# Mutations in a nanobody modelled against an NlpC/P60 family protein

The target was a bacterial NlpC/P60 family protein, possibly a single domain of it.

Target sequence: MNHIRVRRRQVKNRFHFSFILLLACSACAIMTEPQARNVLRRQIVGLAQNLAGIPYVYGGSDIDGFDCSGLVFYVYDCFGIRLPRSAREQAQIKSAIKLKFAAPGDILVFKLKKIWHSAIYIGKNRFVHAPNAEGWVRFETLNEYWRSHLHTVVAVLPSGR

Starting nanobody, numbered sequentially: QVQLVESGGGLVQAGGSLRLSCAASRRTSNILNMAWFRQAPGKEREFVAKILWIEGATTYGDSVKGRFTISRDKGKNTVYLQMDSLKPEDTAVYYCAAFYVSDSSGYGGASEYWGQGTQVTVSS

The predicted pose of the binder on its target:
């Protein structure tokens, strides 16, 4: 994953060659629009989970370290979706939905007293985030504490099941 | 469940070297990455190094870059930390962590597991 990021332009060429092997499978089965949307969500969640353990760094938005919204920004940017950099701005994206409709890959934005905090929902009532200055990218259960601070669920990915 | 067993800690003089090992108790293709963290008395747990299990890509904390090397042996489900040019500031309990997906869907099944820790003491 990190090699793909560092070699973004070469990733395009390497994706082309790697996708020839995957496209051999995909060319035999043309994906419908819902199947393509499911693949994108799986890729976003997969990347977000694979970043677990990378340290929190205030202002960070790359594999050397992330802050909360920097993680969300980085993951989405890897798939060509440019989000606002701050968690507060991410909460203002005009695509809010109710929690019960959240799907894997959607963005959770919390308000923790005076701190805006964002995360990536990974399904099954869990999310991945870069929590604070002494932490690292980690998995969390969307428990009563986190739900009570949930401000917005942001759905910028195509609807898919 | 995954159990992680660290070994290789001990007492060493400044400038010396140690090699830590961490073996995962079960074979699994579900490992996403493995990492080392450390915690000195009275301080928060600090990231040391991480290795992506399949690709082998590594990431290091700033305080250990150039001195520590993480590696893995996928056949033994083992991660290593080679620690060179050790300083008294490296004194800590070193913890192994594994991050993995517990089911085939990949959704919501991601988990982190921690070892019991191994003490490293660097004397001046």
């Amino acid at each position: 994953m990190n090699h793909i990021r560092v070699r973004r332009r070469q990733v395009k060429n390497r994706f082309h060659f790697s996708f020839i092997l995957l496209l051999a499978c995909s060319a035999c089965a043309i994906m419908t629009e819902p199947q393509a949307r499911n693949v994108l969500r799986r890729q976003i969640v997969g990347l977000a989970q694979n970043l677990a353990g990378i340290p929190y760094v205030y202002g960070g938005s790359d594999i050397d370290g992330f802050d909360c919204s920097g993680l969300v920004f980085y993951v989405y940017d890897c798939f060509g979706i440019r989000l606002p950099r701050s968690a507060r701005e991410q909460a203002q994206i005009k695509s809010a939905i109710k929690l019960k409709f959240a799907a894997p890959g959607d963005i959770l934005v919390f308000k923790l007293k005076k701190i805006w905090h964002s995360a990536i929902y990974i399904g099954k009532n869990r999310f991945v985030h870069a929590p604070n200055a002494e932490g690292w990218v980690r998995f969390e259960t969307l428990n009563e504490y986190w739900r009570s601070h949930l401000h917005t669920v942001v759905a910028v990915l195509p609807s898919g099941r | 469940q995954v159990q992680l067993v660290e070994s290789g800690g001990g007492l060493v003089q400044a400038g010396g070297s140690l090699r830590l090992s961490c073996a995962a108790s079960r074979r699994t293709s579900n490992i996403l990455n493995m990492a080392w963290f450390r915690q000195a008395p009275g301080k928060e747990r600090e990231f040391v190094a991480k290795i992506l299990w399949i690709e082998g890509a590594t990431t290091y904390g700033d305080s250990v870059k150039g001195r520590f090397t993480i590696s893995r042996d996928k056949g033994k489900n083992t991660v290593y930390l080679q620690m060179d040019s050790l300083k008294p500031e490296d004194t800590a309990v070193y913890y192994c962590a594994a991050f993995y997906v517990s089911d085939s869907s990949g959704y919501g099944g991601a988990s982190e597991y921690w070892g019991q820790g191994t003490q490293v003491t660097v004397s001046s």

All structures and binding outcomes here were computed, not measured.

## Ser105Glu

The first candidate mutated Ser105 in CDR3, which grazed target Arg42 and Lys124. With Ser105Glu, the complex was predicted to form about as readily as before, so the starting design remained the reference. Glu105 made a backbone hydrogen bond to target Lys124 and binder Phe99 reached target Trp136, with no evident net benefit.

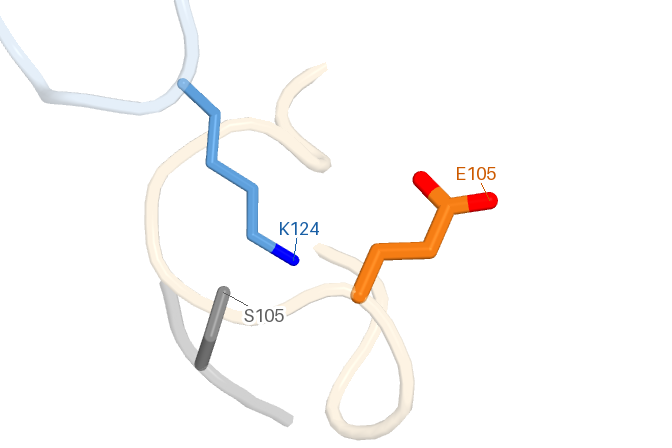
Ser105Glu near target Lys124, with the old side chain gray, the new one orange and the target blue. Here and below, any dashes link polar atoms that lie close in one sampled model; the discussion ignores those that don't recur across predictions.

## Leu32Ile/Leu52Asn/Tyr100Leu/Ser102Pro

Leu32 in CDR1 rested against target Gln49, and Leu52 in CDR2 brushed target Asn50. Tyr100 and Ser102 in CDR3 had no stable contacts. Carrying these mutations, the nanobody was predicted to bind more readily and became the reference.

Ile32 contacted target Gln49 and Asn50, Asn52 hydrogen-bonded to Asn50, and Leu100 skimmed target Phe139. Pro102 made no lasting contact, though proline may have stiffened the loop. Binder Lys50 lost a hydrogen bond to the Asn50 backbone. No individual mutation could be credited.

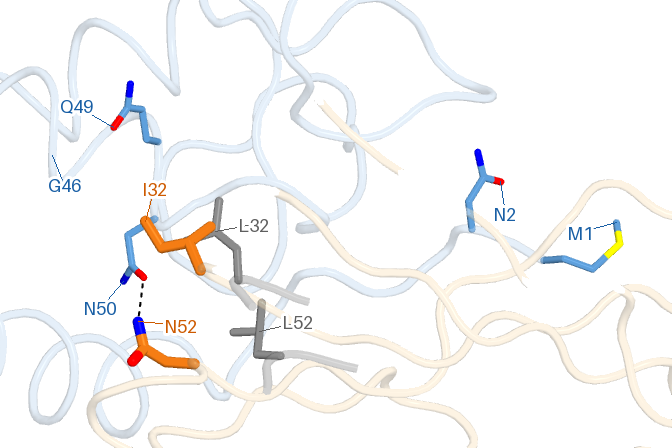
Leu32Ile and Leu52Asn near target Gly46, Gln49 and Asn50.

## Ser105Glu in the new background

Ser105 now only grazed target Lys124. Relative to the reference, Ser105Glu probably bound far better in the model, and it was carried forward.

Glu105 itself had no stable target contact. The pose shifted, restoring the bond from binder Lys50 to the target Asn50 backbone and bringing binder Pro102 against target Arg126. The benefit therefore seemed indirect and dependent on the surrounding sequence.

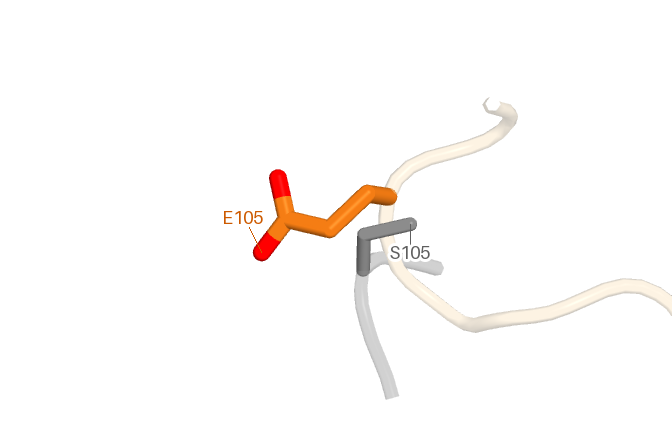
Ser105Glu, with no target residue close enough to be drawn.

## Ile32Leu/Asn33Ala/Leu100Asp

Ile32 lay against target Gln49 and Asn50, its neighbor Asn33 hydrogen-bonded to the backbone of target Asn50 and Ala52, and Leu100 skimmed target Phe139. Benchmarked against the reference, this candidate ranked far lower for predicted binding and was dropped.

In a shifted pose, Leu32 met target Gln49 and Phe139, but Ala33 made no stable contact. Losing the backbone bonds may have been costly, as may placing the charged Asp100 beside the nonpolar Phe139 ring.

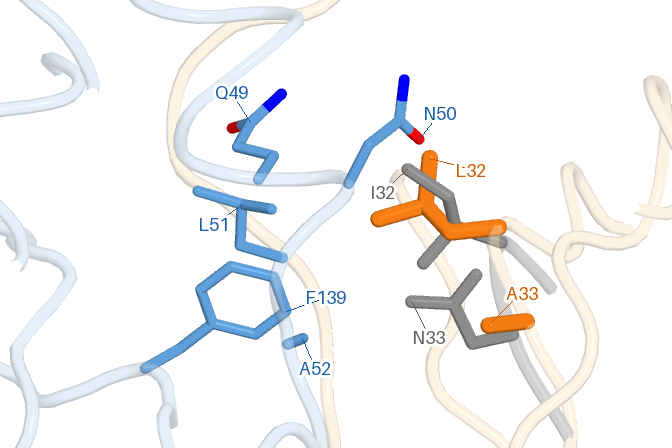
Ile32Leu and Asn33Ala near target Gln49, Asn50, Ala52 and Phe139.

## Pro102Gln

Pro102 sat against target Ile122, Arg126 and Phe139. The Pro102Gln candidate seemed, in the model, to bind far less strongly than the reference and was not kept.

Gln102 held none of those contacts. The pose moved, parting binder Ser111 from target Phe139 and breaking the bond from binder Lys50 to target Asn50. Proline's compact ring and restricted backbone probably helped seat CDR3.

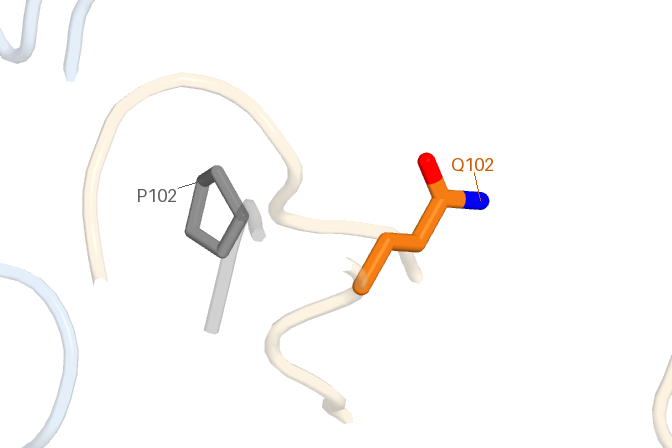
Pro102Gln, with no target residue near enough to be shown.

## Asn52Tyr/Leu100Val/Glu112Asp

Asn52 hydrogen-bonded to target Asn50, and Leu100 lay at the edge of target Phe139. Glu112 in CDR3 hydrogen-bonded to target Trp136 and formed a salt bridge with target Arg138. With these mutations, the complex was expected to form far less readily, and the reference stood.

No reliable pose emerged. Tyrosine may have been too bulky at position 52, or the shorter aspartate may have failed to reach both partners of Glu112.

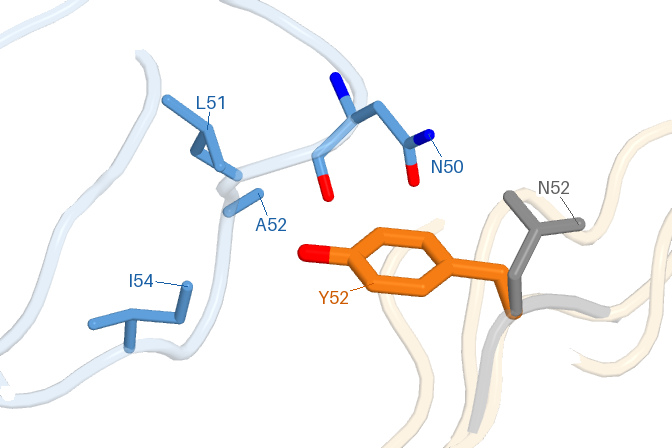
Asn52Tyr overlaid on the earlier pose, near target Asn50, Leu51, Ala52 and Ile54.

## Asn33Val/Ile54Ser/Tyr107Glu

Asn33 bonded to the backbone of target Asn50 and Ala52, while binder Ile54 (CDR2) and Tyr107 (CDR3) had no persistent contacts. So mutated, the nanobody was predicted to bind more readily and became the reference.

Val33 fitted against the same target residues, suggesting that nonpolar contact could replace hydrogen bonding there. Ser54 and Glu107 made no stable contacts. Binder Glu55 took over from Asn52 in hydrogen-bonding to target Asn50, and binder Lys50 reached target Leu51. The mutations' separate contributions were unresolved.

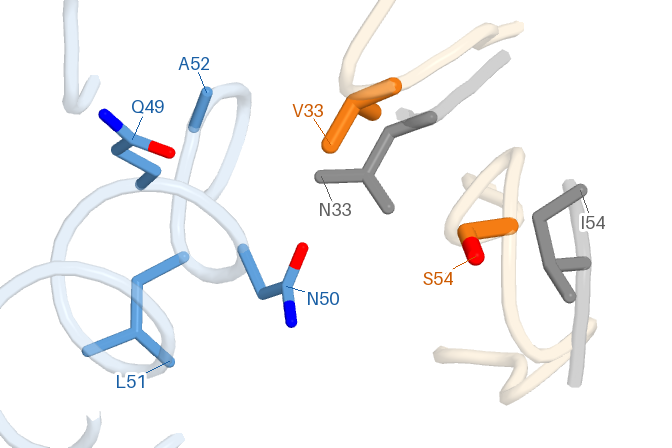
Asn33Val and Ile54Ser near target Gln49, Asn50, Leu51 and Ala52.

## Ile32Tyr/Glu55Thr/Glu112Trp

Ile32 contacted target Gln49 and Phe139, Glu55 in CDR2 hydrogen-bonded to target Asn50, and Glu112 engaged target Trp136 and Arg138. Relative to the reference, this candidate probably bound far worse in the model and was discarded.

Its position on the target was uncertain. Tryptophan could not form the Arg138 salt bridge, but added bulk at position 32 or a shorter side chain at 55 could also have mattered.

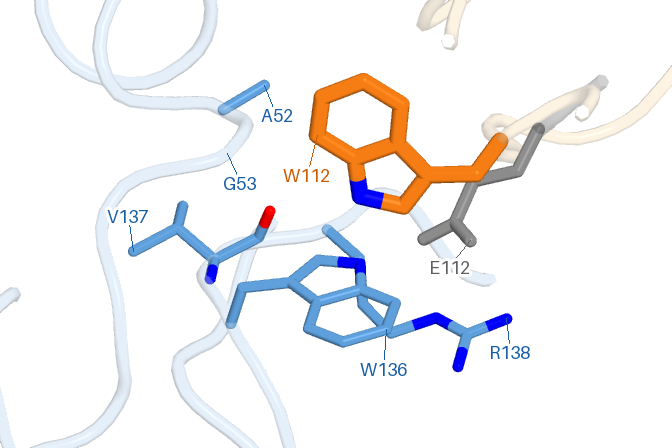
Glu112Trp overlaid on the earlier pose, near target Trp136, Val137 and Arg138.

## Phe99Gly

Phe99 in CDR3 lay across target Ala52, Gly53, Trp136 and Phe139. Set against the reference, Phe99Gly ranked far lower for predicted binding and was not retained.

The model found no dependable pose. Glycine probably left a gap where the ring had joined the target's Ala52–Gly53 loop to its aromatic residues, and it may also have loosened CDR3.

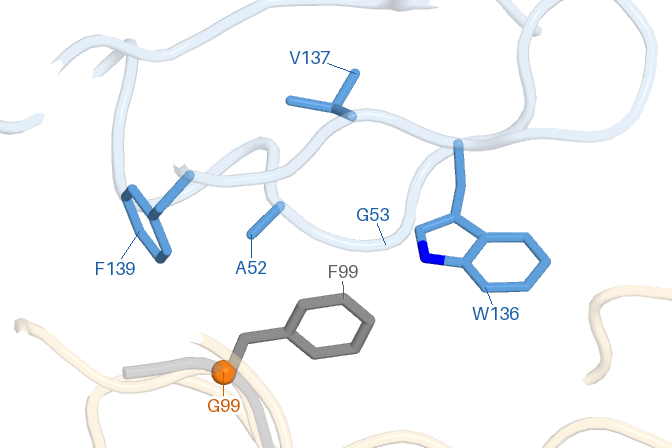
Phe99Gly overlaid on the earlier pose, near target Ala52, Gly53, Trp136 and Phe139.

## Ile32Ala/Pro102Ser

Ile32 rested on target Gln49 and Phe139. Pro102 contacted target Arg126 and Phe139, with a backbone hydrogen bond to Arg126. This candidate appeared to bind far less strongly than the reference in the prediction and was set aside.

Ala32 only brushed target Gln49 and Asn50, and Ser102 only grazed target Lys124 and Arg126. Both positions thus lost their hold on Phe139, a plausible cost of removing nonpolar surface.

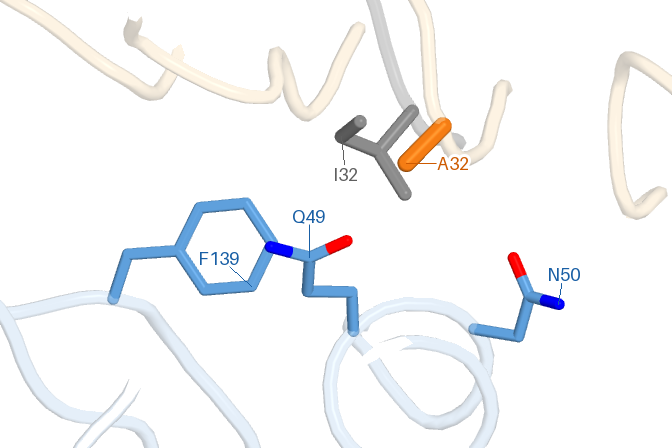
Ile32Ala near target Gln49, Asn50 and Phe139.

## Ile32Ser/Asn52His/Glu112Trp

Ile32 met target Gln49 and Phe139, Asn52 lay against target Asn50, and Glu112 bonded to target Trp136 and Arg138. With these mutations, the complex was predicted to form far less readily, leaving the reference unchanged.

The nanobody could not be placed reliably. Losing the salt bridge was again a possible cause, as were a small polar residue at position 32 and a ring at 52.

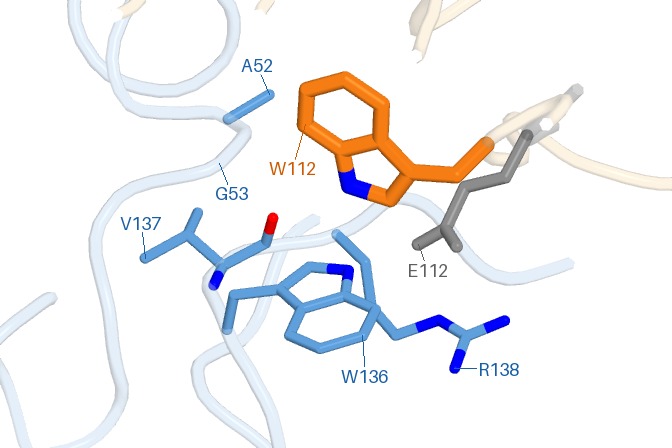
Glu112Trp overlaid on the earlier pose, near target Gly53, Trp136 and Arg138.

## Asn52Val/Val101Ile

Asn52 touched target Asn50 without hydrogen-bonding to it. Val101 in CDR3 contacted target Gln49, Ile122, Arg126 and Phe139. Bearing both mutations, the nanobody was expected to bind more readily and became the reference.

Val52 kept the Asn50 contact, and Ile101 settled against Gln49 and Phe139. Binder Lys50 gained contact with target Gly53, while Pro102 lost its bond to target Arg126. A better nonpolar fit at either site was plausible, although the contacts did not clearly explain the gain.

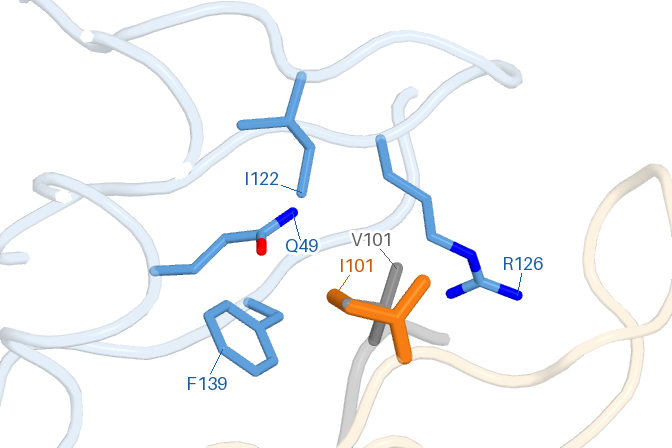
Val101Ile near target Gln49, Ile122, Arg126 and Phe139.

## Phe99Met/Ile101Phe/Glu112Ile

Phe99 covered target Ala52, Gly53 and Trp136, Ile101 met target Gln49 and Phe139, and Glu112 bonded to target Trp136 and Arg138. Relative to the reference, the modelled candidate probably bound far worse and was dropped.

No credible pose was obtained. The new residues were all hydrophobic, but they removed a flat ring at position 99, added bulk at 101 and eliminated the charge at 112. Any of these could have been responsible.

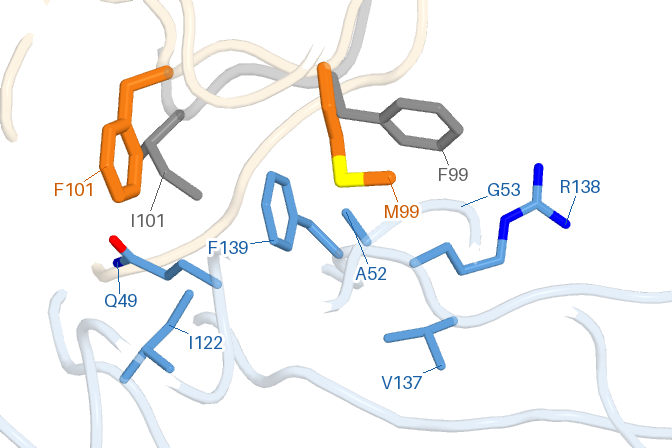
Phe99Met and Ile101Phe overlaid on the earlier pose, near target Gln49, Ala52, Gly53 and Phe139.

## Ile32Pro/Ser111Lys

Ile32 lay against target Gln49 and Phe139, and Ser111 in CDR3 also contacted Phe139. Benchmarked against the reference, this candidate ranked lower for predicted binding and was not kept.

Pro32 retained both partners, whereas Lys111 had no stable contact. A long cationic side chain may have suited this arginine-flanked surface poorly, although proline could also have strained CDR1.

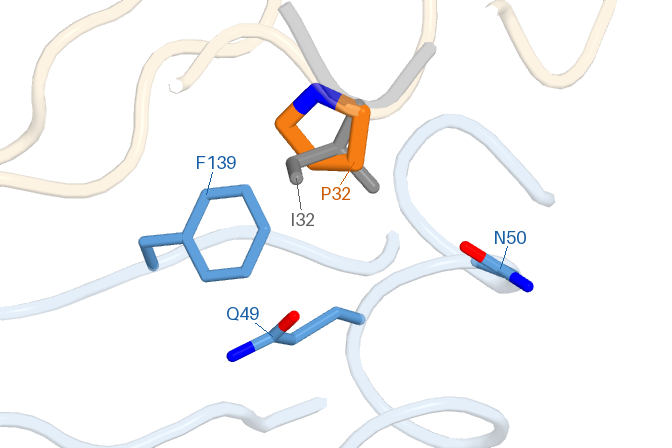
Ile32Pro near target Gln49, Asn50 and Phe139.

## Val33Glu/Phe99Leu/Leu100Asn/Glu107Asp

Val33 contacted target Asn50 and Ala52, and Phe99 covered target Ala52, Gly53 and Trp136. Leu100 skimmed target Phe139, while Glu107 now lay against target Thr141 and Asn143. The modelled candidate seemed to bind far less strongly than the reference and was discarded.

Its pose was unresolved. Burying a charge at position 33 and losing the ring at 99 were plausible causes, but could not be separated from the other mutations.

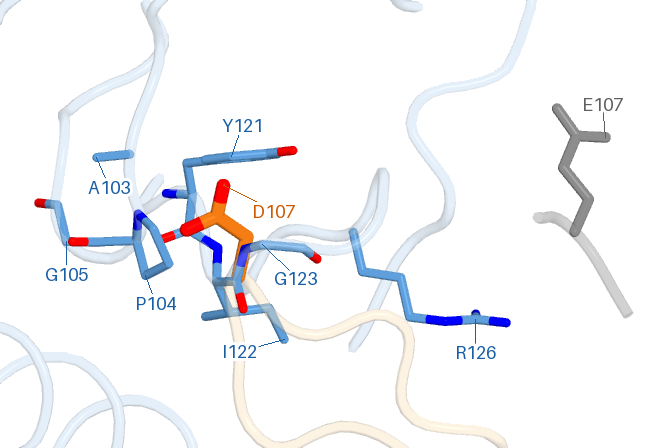
Glu107Asp overlaid on the earlier pose, near target Pro104, Ile122 and Arg126.

## Glu55His

Glu55 by now only brushed target Asn50. With Glu55His, the complex was predicted to form far less readily, and the reference stood.

No trustworthy pose was found, and so light a contact did not explain so large an effect. The negative charge or an influence on CDR2 shape may have mattered.

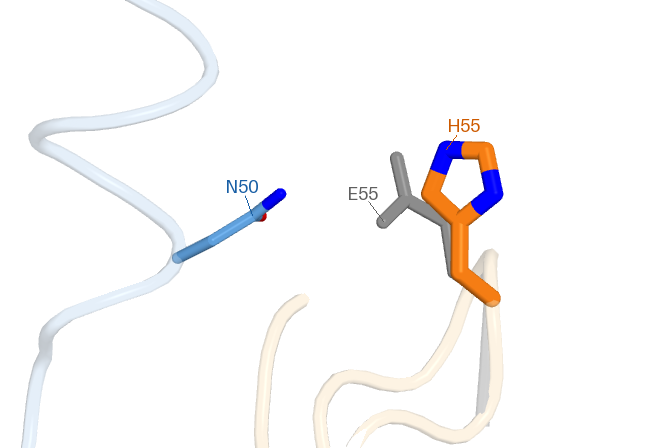
Glu55His overlaid on the earlier pose, near target Asn50.

## Phe99Met/Gly109Thr

Phe99 rested on target Ala52, Gly53 and Trp136, and Gly109 in CDR3 grazed target Arg126. With both replaced, the nanobody was expected to bind far less readily, and the candidate was set aside.

It had no well-defined pose, like every other candidate lacking Phe99. Methionine may have mimicked the ring poorly, or threonine may have disturbed a loop conformation that needed glycine.

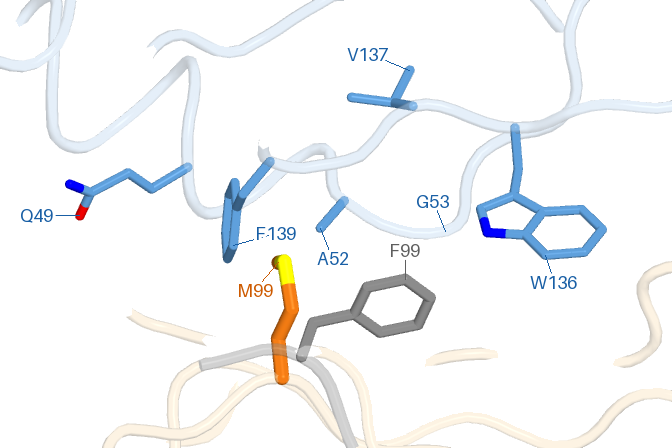
Phe99Met overlaid on the earlier pose, near target Ala52, Gly53, Trp136 and Phe139.

## Val33Ile/Gly106Leu

Val33 fitted against target Asn50 and Ala52, and the backbone of Gly106 in CDR3 hydrogen-bonded to target Arg126. Relative to the reference, this candidate probably bound far worse in the model and was not retained.

The pose shifted. Ile33 kept only Asn50, Leu106 had no stable contact, and binder Lys50 parted from target Leu51. Extra bulk at either position may have displaced the loops.

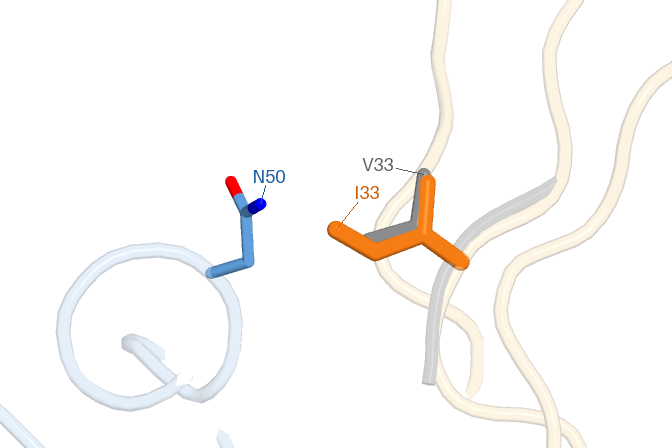
Val33Ile near target Asn50.

## Final design and target preferences

The best design was the reference established by Asn52Val/Val101Ile. It was predicted to bind far better than the start, with a confidently modelled interface. It carried Leu32Ile, Asn33Val, Leu52Val, Ile54Ser, Tyr100Leu, Val101Ile, Ser102Pro, Ser105Glu and Tyr107Glu.

Final sequence: QVQLVESGGGLVQAGGSLRLSCAASRRTSNIIVMAWFRQAPGKEREFVAKIVWSEGATTYGDSVKGRFTISRDKGKNTVYLQMDSLKPEDTAVYYCAAFLIPDSEGEGGASEYWGQGTQVTVSS

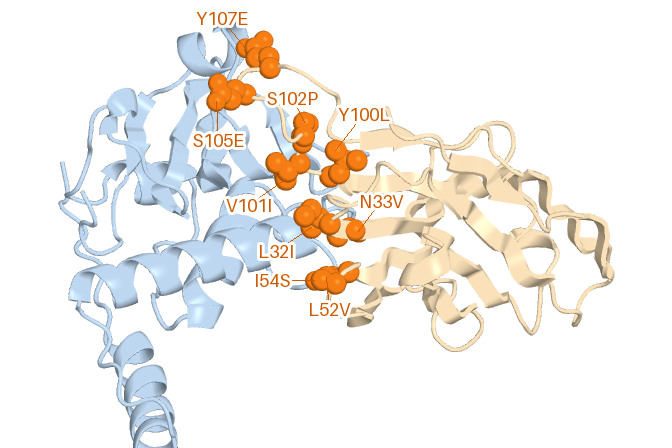
The final complex, with the target pale blue, the binder pale orange and side chains differing from the start as orange spheres.

The predictions favored aromatic cover for target Gly53 and Trp136, supplied by binder Phe99 together with framework Phe37, Phe47 and Trp114. Around target Gln49, Asn50, Ala52 and Phe139, they favored medium-sized branched side chains, namely binder Ile32, Val33, Val52 and Ile101, although these arose in combined mutations. Target Arg126 was held by Pro102 and by backbone hydrogen bonds from Gly106 and Gly108.

The favored polar anchors were binder Glu112, paired with target Trp136 and Arg138, and binder Lys50, bonded to the target Asn50 backbone. Glutamate was also preferred at binder positions 55 and 105 despite little direct contact, at 105 only after other mutations were in place.

The clearest changes to avoid were Phe99Gly, Pro102Gln and Glu55His, each strongly disfavored on its own. Combined mutations also argued, less directly, against replacing Glu112, enlarging Gly106 or Gly109, placing rings at position 52, or using very small or aromatic residues at position 32.